# Substitutions in an antibody Fv against a flavin reductase

The target is flavin reductase from Micromonospora, possibly a single domain of it: MRPRRAIPHVAMRPLWRCRNCGAEWPCQPARLSLLAEYEGNRVSLLVYLGALAIEAEGQLRQLNPDHEVDLYGRFTHWARAR

The starting Fv, with heavy (H:) and light (L:) chains each numbered sequentially and target residues left unprefixed, is: VH: EVKLEESGGGLVQPGGSMKLSCAASGFDFSKYLMDWVRQSPEKGLEWVAEIDIKSQNYAIHYAESVKGRFTVSRDDSKSSVYLQMNSLRAEDTGIYYCSGGAFVYWGQGTLVTVSA VL: QVVLTQSPGIMSASPGEKVTITCSASSSISAMYWFQQKPGTSPKLWIYSTSKLVSGVPARFRGSGSGTSYSLTISRMEAEDAATYYCQQSSYYDITFGGGTKLEIK

Computed backbone of the complex, before any changes:
């Protein structure tokens, strides 16, 4: 049988690591999925990712005060128009 | 301050049933996936079950060793997660931890002893 | 299922010695997580995303590795570092821990 479903590449709070691959979110598959989902609506994607970056900053700062200094870039740079 | 508090452990005979509870505070419980992890001297830390959040349709996953015997559930209005354990075996003996946020937060554990 | 094999299972170190604990994965993973546990307490997240230290973890700790080979290193052993250390991964819904390494002070 085929009981297992495709595991989504979604973030797990508060570390913001990918459920599927365990890497820092957004992982490459998550980025591709989001670009496809927001095709033709890049501004909405950037607004969404920016809000997530603010949430992640608060959570990661509590866990590690030396948190990633470019968290906003991590969440959004790959989604900017080229 | 984050606090997770397990309860419901104790002594039970093989084949018996027991329900564990975990009450959470100090964070927005409804946004964090929750896990049960058990520990014994023989096997160390062993993941048991996970229940995800509402936006993930409360997806549930079990370790193969407990599938069909254990049921995990959560009640976001009570900030609580539960583990119903049926058909208990000697190898289920251990300390059961409630864990949140993909193992960032841990409770103190509750001891489950399965012995004739 | 990804099997994590820790080595050694038990070791002793004198104060000031360098300690290295290894964790080998049966297939490639993207990140390793480490937990410290002392007797009578619950595990504590110690190192996340392979190399990042949780707040309050002493700088003498280091995590490293990639693929199937990961390690936790203590540059100079202190008495307070005596504990059991577990590695952990979550590449899929199959969540696995290593068997643990009990680190004792001489």

All structures and binding effects here are model predictions, not experimental measurements.

## 1. H:L33S/H:A102S

Judged against the starting design, this mutant's predicted hold on the target is firmer, and it becomes the incumbent. H:L33 in CDR-H1 and H:A102 in CDR-H3 both pack against M12, whereas the serines only graze it. L:S49 gains contact with E24, but H:Y32 loses its hydrogen bond to Q59. These contacts do not readily explain the improvement.

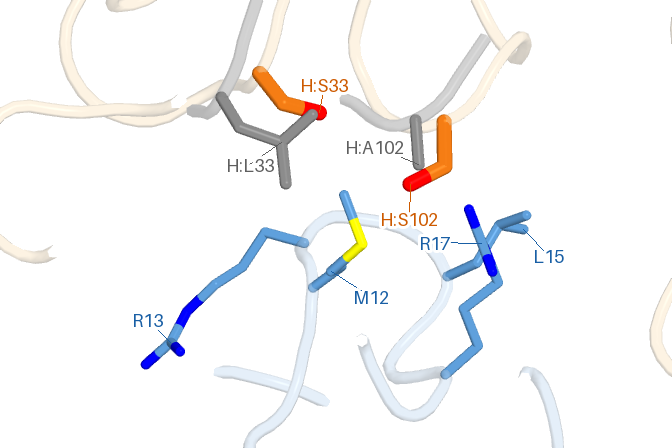
H:A102S and H:L33S near M12, R13, L15 and R17, with old side chains gray, new ones orange and target residues blue. Throughout, dashed lines are the polar contacts of just the one model drawn; the text follows the consensus of the predictions, so the two can differ.

## 2. H:D52A/L:D94T

H:D52A/L:D94T seems to enhance predicted affinity and is carried forward. CDR-H2 gives up the salt bridge from H:D52 to R19, while the new CDR-L3 threonine brushes that arginine. H:E50 now packs against R19, and H:Q56 engages V10 and the A11 backbone. One acidic partner may be enough for R19.

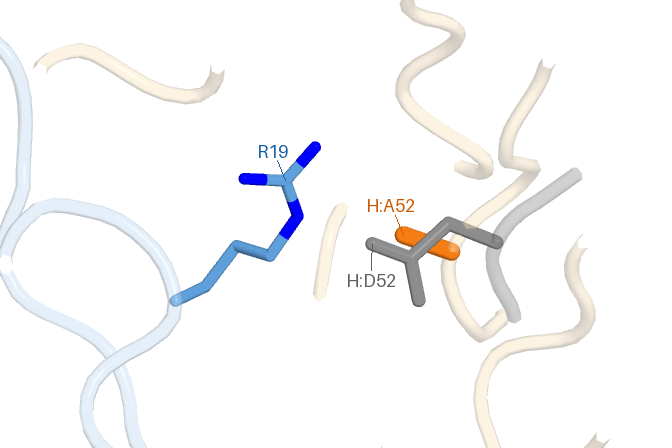
H:D52A beside R19.

## 3. H:G101I/L:Y33F

H:G101I/L:Y33F is worth a look because it greatly impairs predicted binding. The CDR-H3 isoleucine reaches P14, but H:Y105 loses its contact there. In CDR-L1, phenylalanine still lies against L15 and R17 but lacks the hydroxyl that bonds to the G22 backbone. Either change could be responsible.

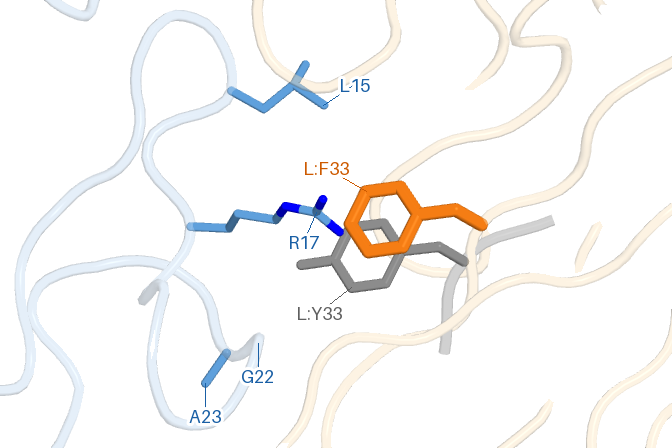
L:Y33F with L15, R17, G22 and A23.

## 4. L:S30D/L:A31Y

Put simply, L:S30D/L:A31Y is expected to make the binder stick much less tightly. The aspartate loses serine's contact with A23, while the tyrosine presses against G22 and A23, which alanine only skims. Neighboring L:Y33 loses its G22 hydrogen bond, suggesting that the added bulk unsettles CDR-L1.

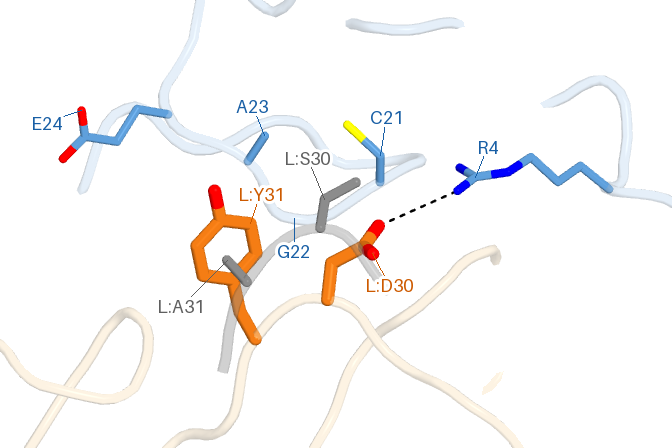
L:A31Y and L:S30D near C21, G22, A23 and E24.

## 5. H:Y105T/L:Y93R

Substitution set H:Y105T/L:Y93R underperforms the incumbent in predicted binding. Threonine in CDR-H3 no longer reaches P14. In CDR-L3, L:Y93 lies against I7, R19 and N20 and hydrogen-bonds to the P8 backbone, whereas arginine merely brushes N20. Two aromatic surfaces disappear, and a positive charge probably suits this arginine-rich region poorly.

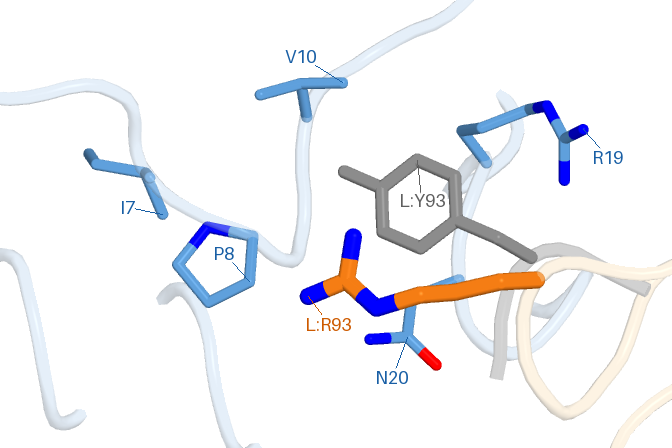
L:Y93R with I7, P8, R19 and N20.

## 6. L:A31S/L:K52L

Against the incumbent, the L:A31S/L:K52L mutant's computed hold is looser. In CDR-L2, leucine trades lysine's salt bridge with E24 for packing on H67 of the target. Removing the like charge near R74 apparently does not compensate. The serine only grazes G22, and L:Y33 again loses its hydrogen bond there.

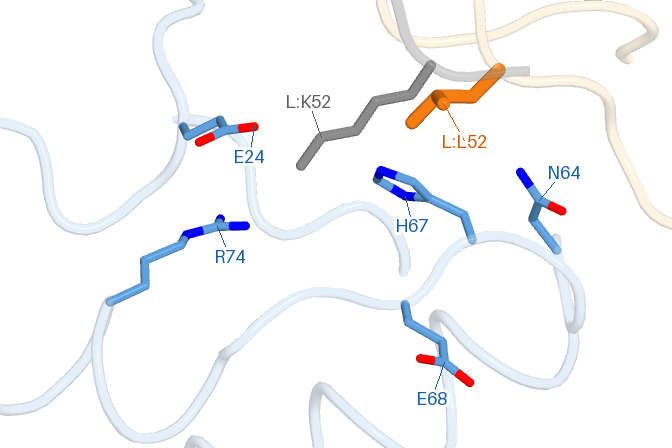
L:K52L near E24, H67 and R74.

## 7. H:E50R/L:S90A

H:E50R/L:S90A seems to diminish modelled affinity sharply. Reversing the CDR-H2 charge removes the salt bridge to R19, and the new arginine lies against M12 instead. In CDR-L3, alanine cannot make serine's hydrogen bonds to R17 and the G22 backbone. The charge reversal is a plausible cause, though it is not tested alone.

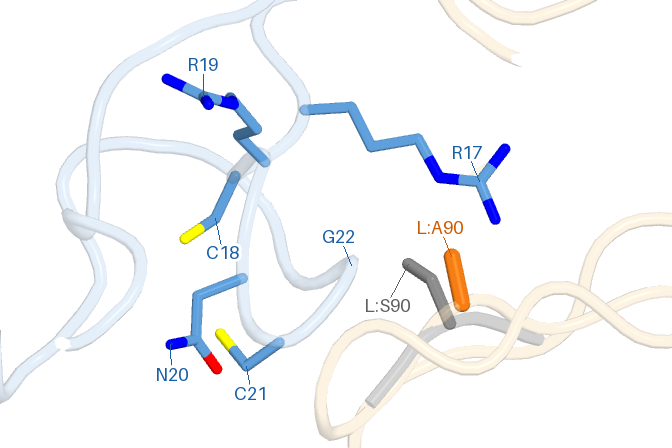
L:S90A with R17, N20, C21 and G22.

## 8. H:K31S/H:G101N

H:K31S/H:G101N merits a look because it severely impairs computed binding. CDR-H1 loses only faint contacts with R13 and E55. Asparagine, like the earlier isoleucine, meets P14 while H:Y105 loses it and H:S102 leaves M12. That a polar and a nonpolar residue behave alike points to limited room at H:G101.

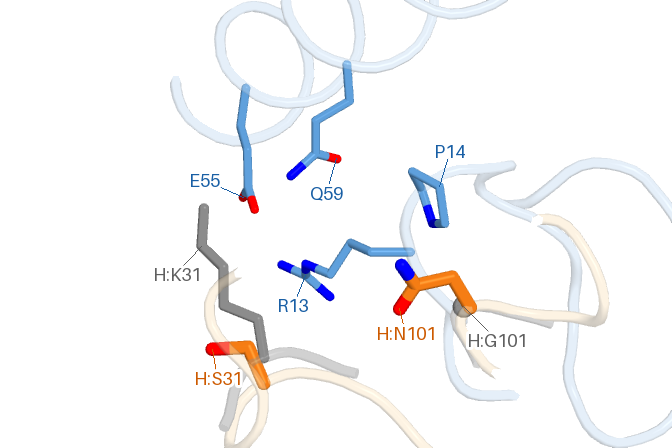
H:G101N and H:K31S near R13, P14 and E55.

## 9. H:G101K/L:K52N

In short, H:G101K/L:K52N is predicted to make the binder stick far less tightly. Lysine also takes over P14 from H:Y105 and brings a positive charge near R13. The neutral asparagine in CDR-L2 only skims E24 and H67, so the salt bridge is lost again.

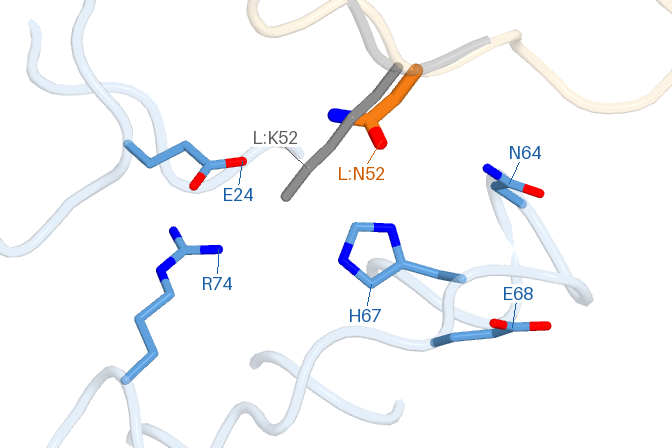
L:K52N near E24, H67 and R74.

## 10. H:S102K/L:Y48F

In the model, H:S102K/L:Y48F falls below the incumbent. Lysine keeps the M12 contact but also lies against R17, an unpromising pairing of like charges. Framework phenylalanine preserves packing on L15 and N64 but forfeits tyrosine's hydrogen bonds to N64 and E68. H:Q56 also releases V10 and A11.

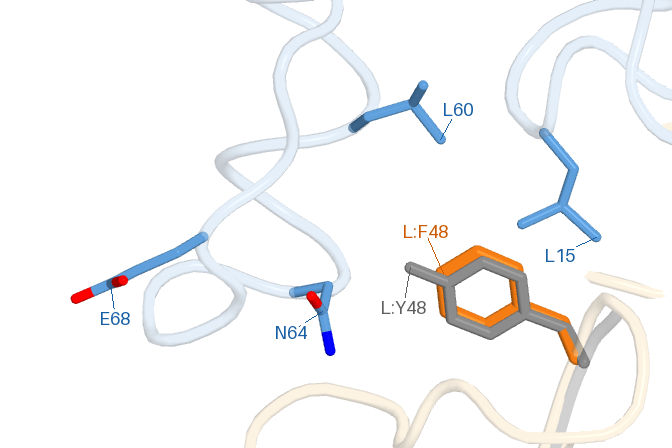
L:Y48F with L15, N64 and E68.

## 11. H:E50F/H:F103E

Judged against the incumbent, this mutant's predicted hold is far looser. The binder shifts on the target, and the new phenylalanine meets M12, R17 and G22 in place of the R19 salt bridge. The CDR-H3 glutamate grazes N64 rather than pairing with R17, which H:F103 brushes. Both replacements of H:E50 accompany large losses, suggesting that its charge matters.

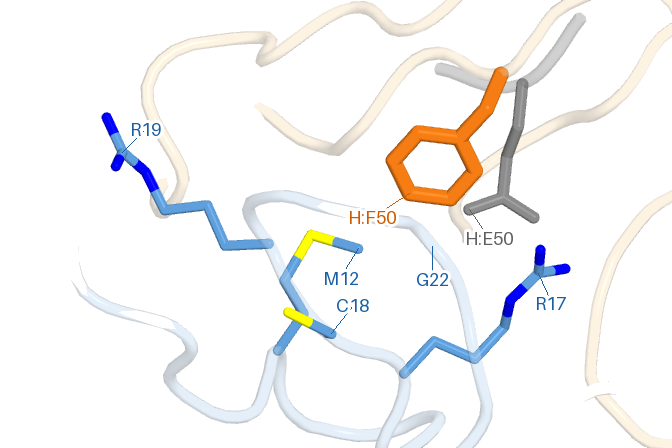
H:E50F with M12, R17, R19 and G22, the old binder overlaid on the new pose.

## 12. L:S90T/L:I95L

L:S90T/L:I95L appears to diminish predicted affinity. Threonine packs against R17 but, despite its hydroxyl, keeps neither of serine's hydrogen bonds. Leucine loses isoleucine's contact with R19, and H:E50 stops packing there too. The shape of L:I95 may help position that arginine.

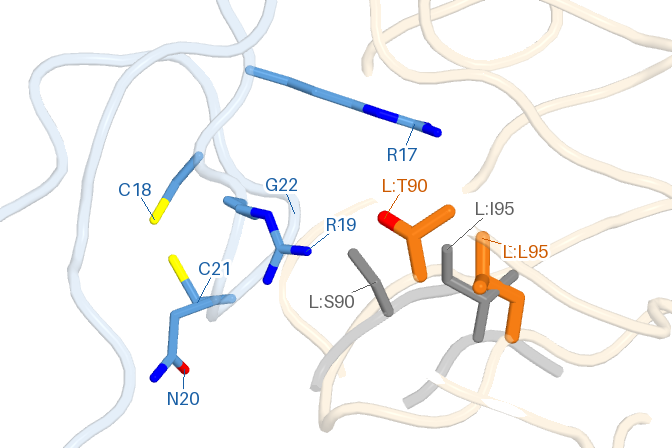
L:S90T and L:I95L near R17, R19 and G22.

## 13. L:T94D/L:I95T

L:T94D/L:I95T is worth examining because it impairs modelled binding. Both original CDR-L3 residues touch R19, L:T94 only lightly, and neither replacement keeps steady contact. The restored aspartate forms no salt bridge. H:E50 again loses its packing on R19, consistent with a supporting role for L:I95.

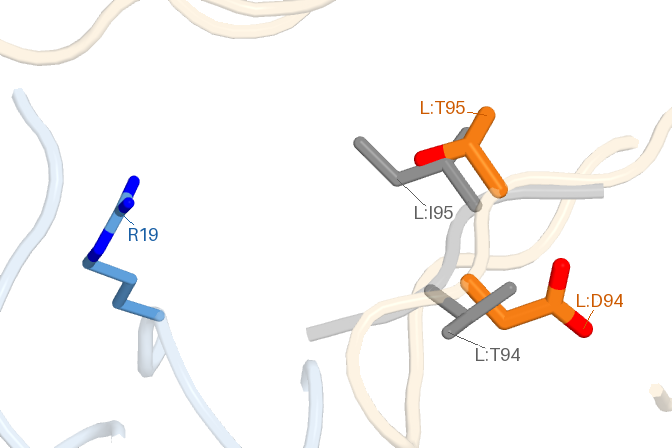
L:I95T and L:T94D beside R19.

## 14. H:G101A/L:S49N

Put simply, H:G101A/L:S49N is expected to make the binder stick less tightly. Asparagine in CDR-L2 retains serine's hydrogen bond and packing with E24. Alanine, like glycine, only grazes R13 and P14, yet H:Y105 again loses P14. Even a methyl group may disturb CDR-H3, although the loss is milder than in mutants with larger residues here.

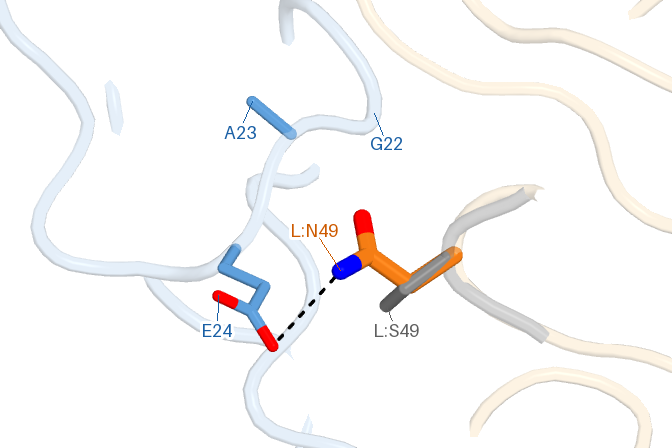
L:S49N near G22, A23 and E24.

## 15. H:S33W/L:S90I

Substitution set H:S33W/L:S90I outperforms the incumbent in predicted binding and replaces it. Tryptophan spans M12 and R19, where serine only brushes M12. Isoleucine trades hydrogen bonds to R17 and G22 for packing against R17 and R19, and L:Y92 gains a backbone hydrogen bond to R19. Arginine's long side chain offers nonpolar surface, and covering both arginines may repay the lost bonds in a way the alanine and threonine mutants do not. Neither substitution can be credited alone.

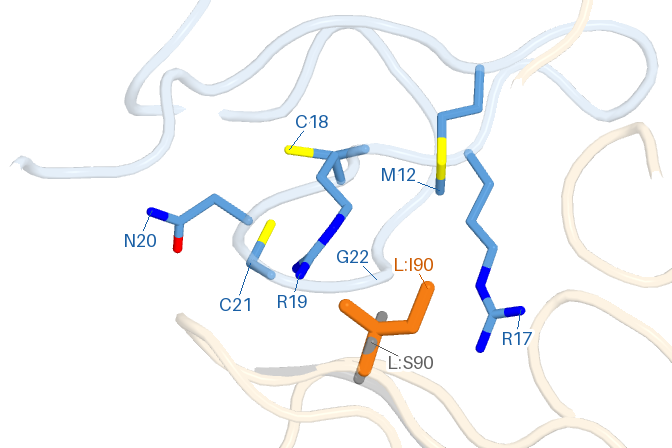
L:S90I with M12, R17, R19 and G22.

## 16. H:Y32I/L:Y33K

Against the new incumbent, the H:Y32I/L:Y33K mutant's computed hold is much looser. Isoleucine in CDR-H1 keeps R13 but loses P14. Lysine only grazes L15, giving up tyrosine's R17 packing and G22 hydrogen bond, and the binder shifts. The missing rings and a positive charge near R17 probably contribute.

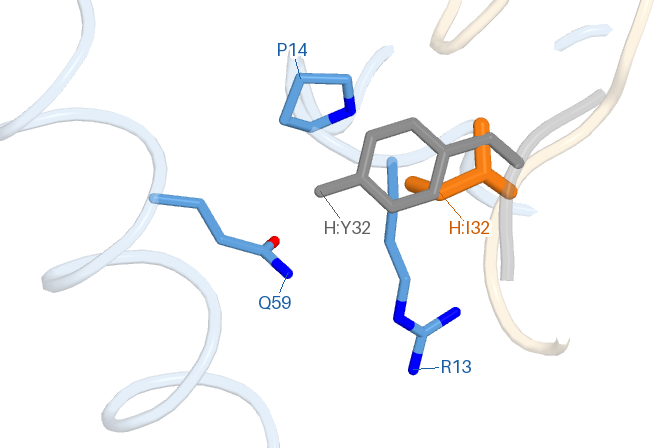
H:Y32I with R13, P14 and Q59.

## 17. L:S55T/L:S91R

L:S55T/L:S91R seems to leave predicted affinity about intact, so the incumbent stays. Threonine in CDR-L2 keeps the backbone hydrogen bond to L63, which needs no particular side chain, and adds packing on L63 and P65. The CDR-L3 arginine only skims N20 and C21, much as serine skims N20.

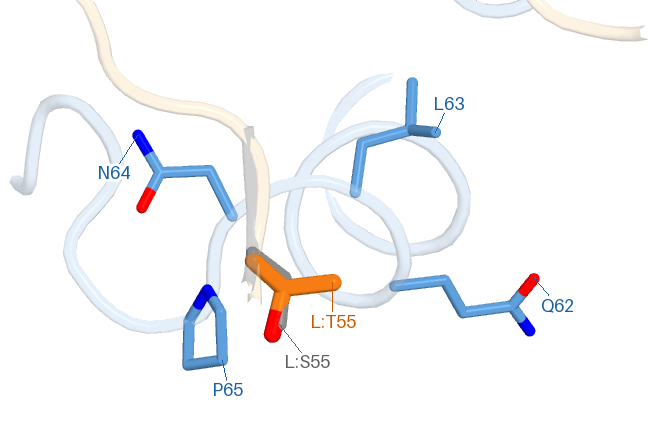
L:S55T with L63, N64 and P65.

## What the predictions favor

The best design is mutant 15, which carries H:L33W/H:D52A/H:A102S/L:S90I/L:D94T relative to the start. It has a confidently modelled interface and is predicted to bind far better than the starting Fv.

Its sequence is: VH: EVKLEESGGGLVQPGGSMKLSCAASGFDFSKYWMDWVRQSPEKGLEWVAEIAIKSQNYAIHYAESVKGRFTVSRDDSKSSVYLQMNSLRAEDTGIYYCSGGSFVYWGQGTLVTVSA VL: QVVLTQSPGIMSASPGEKVTITCSASSSISAMYWFQQKPGTSPKLWIYSTSKLVSGVPARFRGSGSGTSYSLTISRMEAEDAATYYCQQISYYTITFGGGTKLEIK

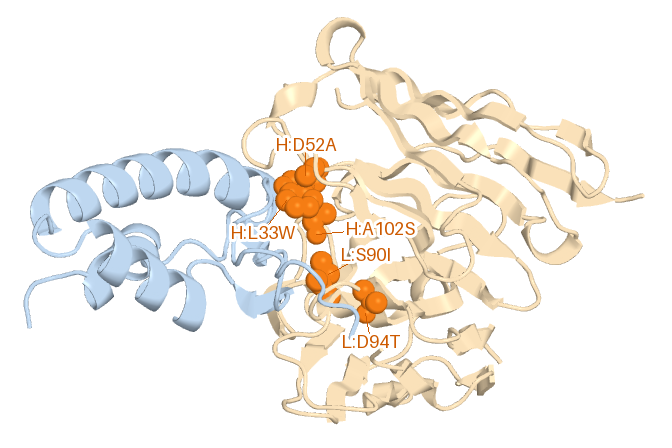
The final complex, with the target pale blue, the binder pale orange and side chains that differ from the start as orange spheres.

Because the substitutions come in pairs, each preference is an inference. Around R17 and R19, the predictions favor one acid, H:E50, supported by nonpolar bulk from H:W33, L:I90 and L:I95, with hydrogen bonds to R17 from H:S102 and L:Q88. They favor aromatic rings at H:Y32 and H:Y105 against P14 and at L:Y93 against I7. Around L15, where H:V104 also packs, they favor tyrosines at L:Y33 and L:Y48, whose hydroxyls reach G22 and N64. E24 suits a positive L:K52 and a hydrogen-bonding L:S49.

The predictions disfavor any side chain at H:G101, replacing L:A31, and removing those tyrosine hydroxyls or the salt bridges from H:E50 and L:K52. Positive charges facing the target's arginines also fare poorly, although the lightly contacting L:S91 appears to tolerate one.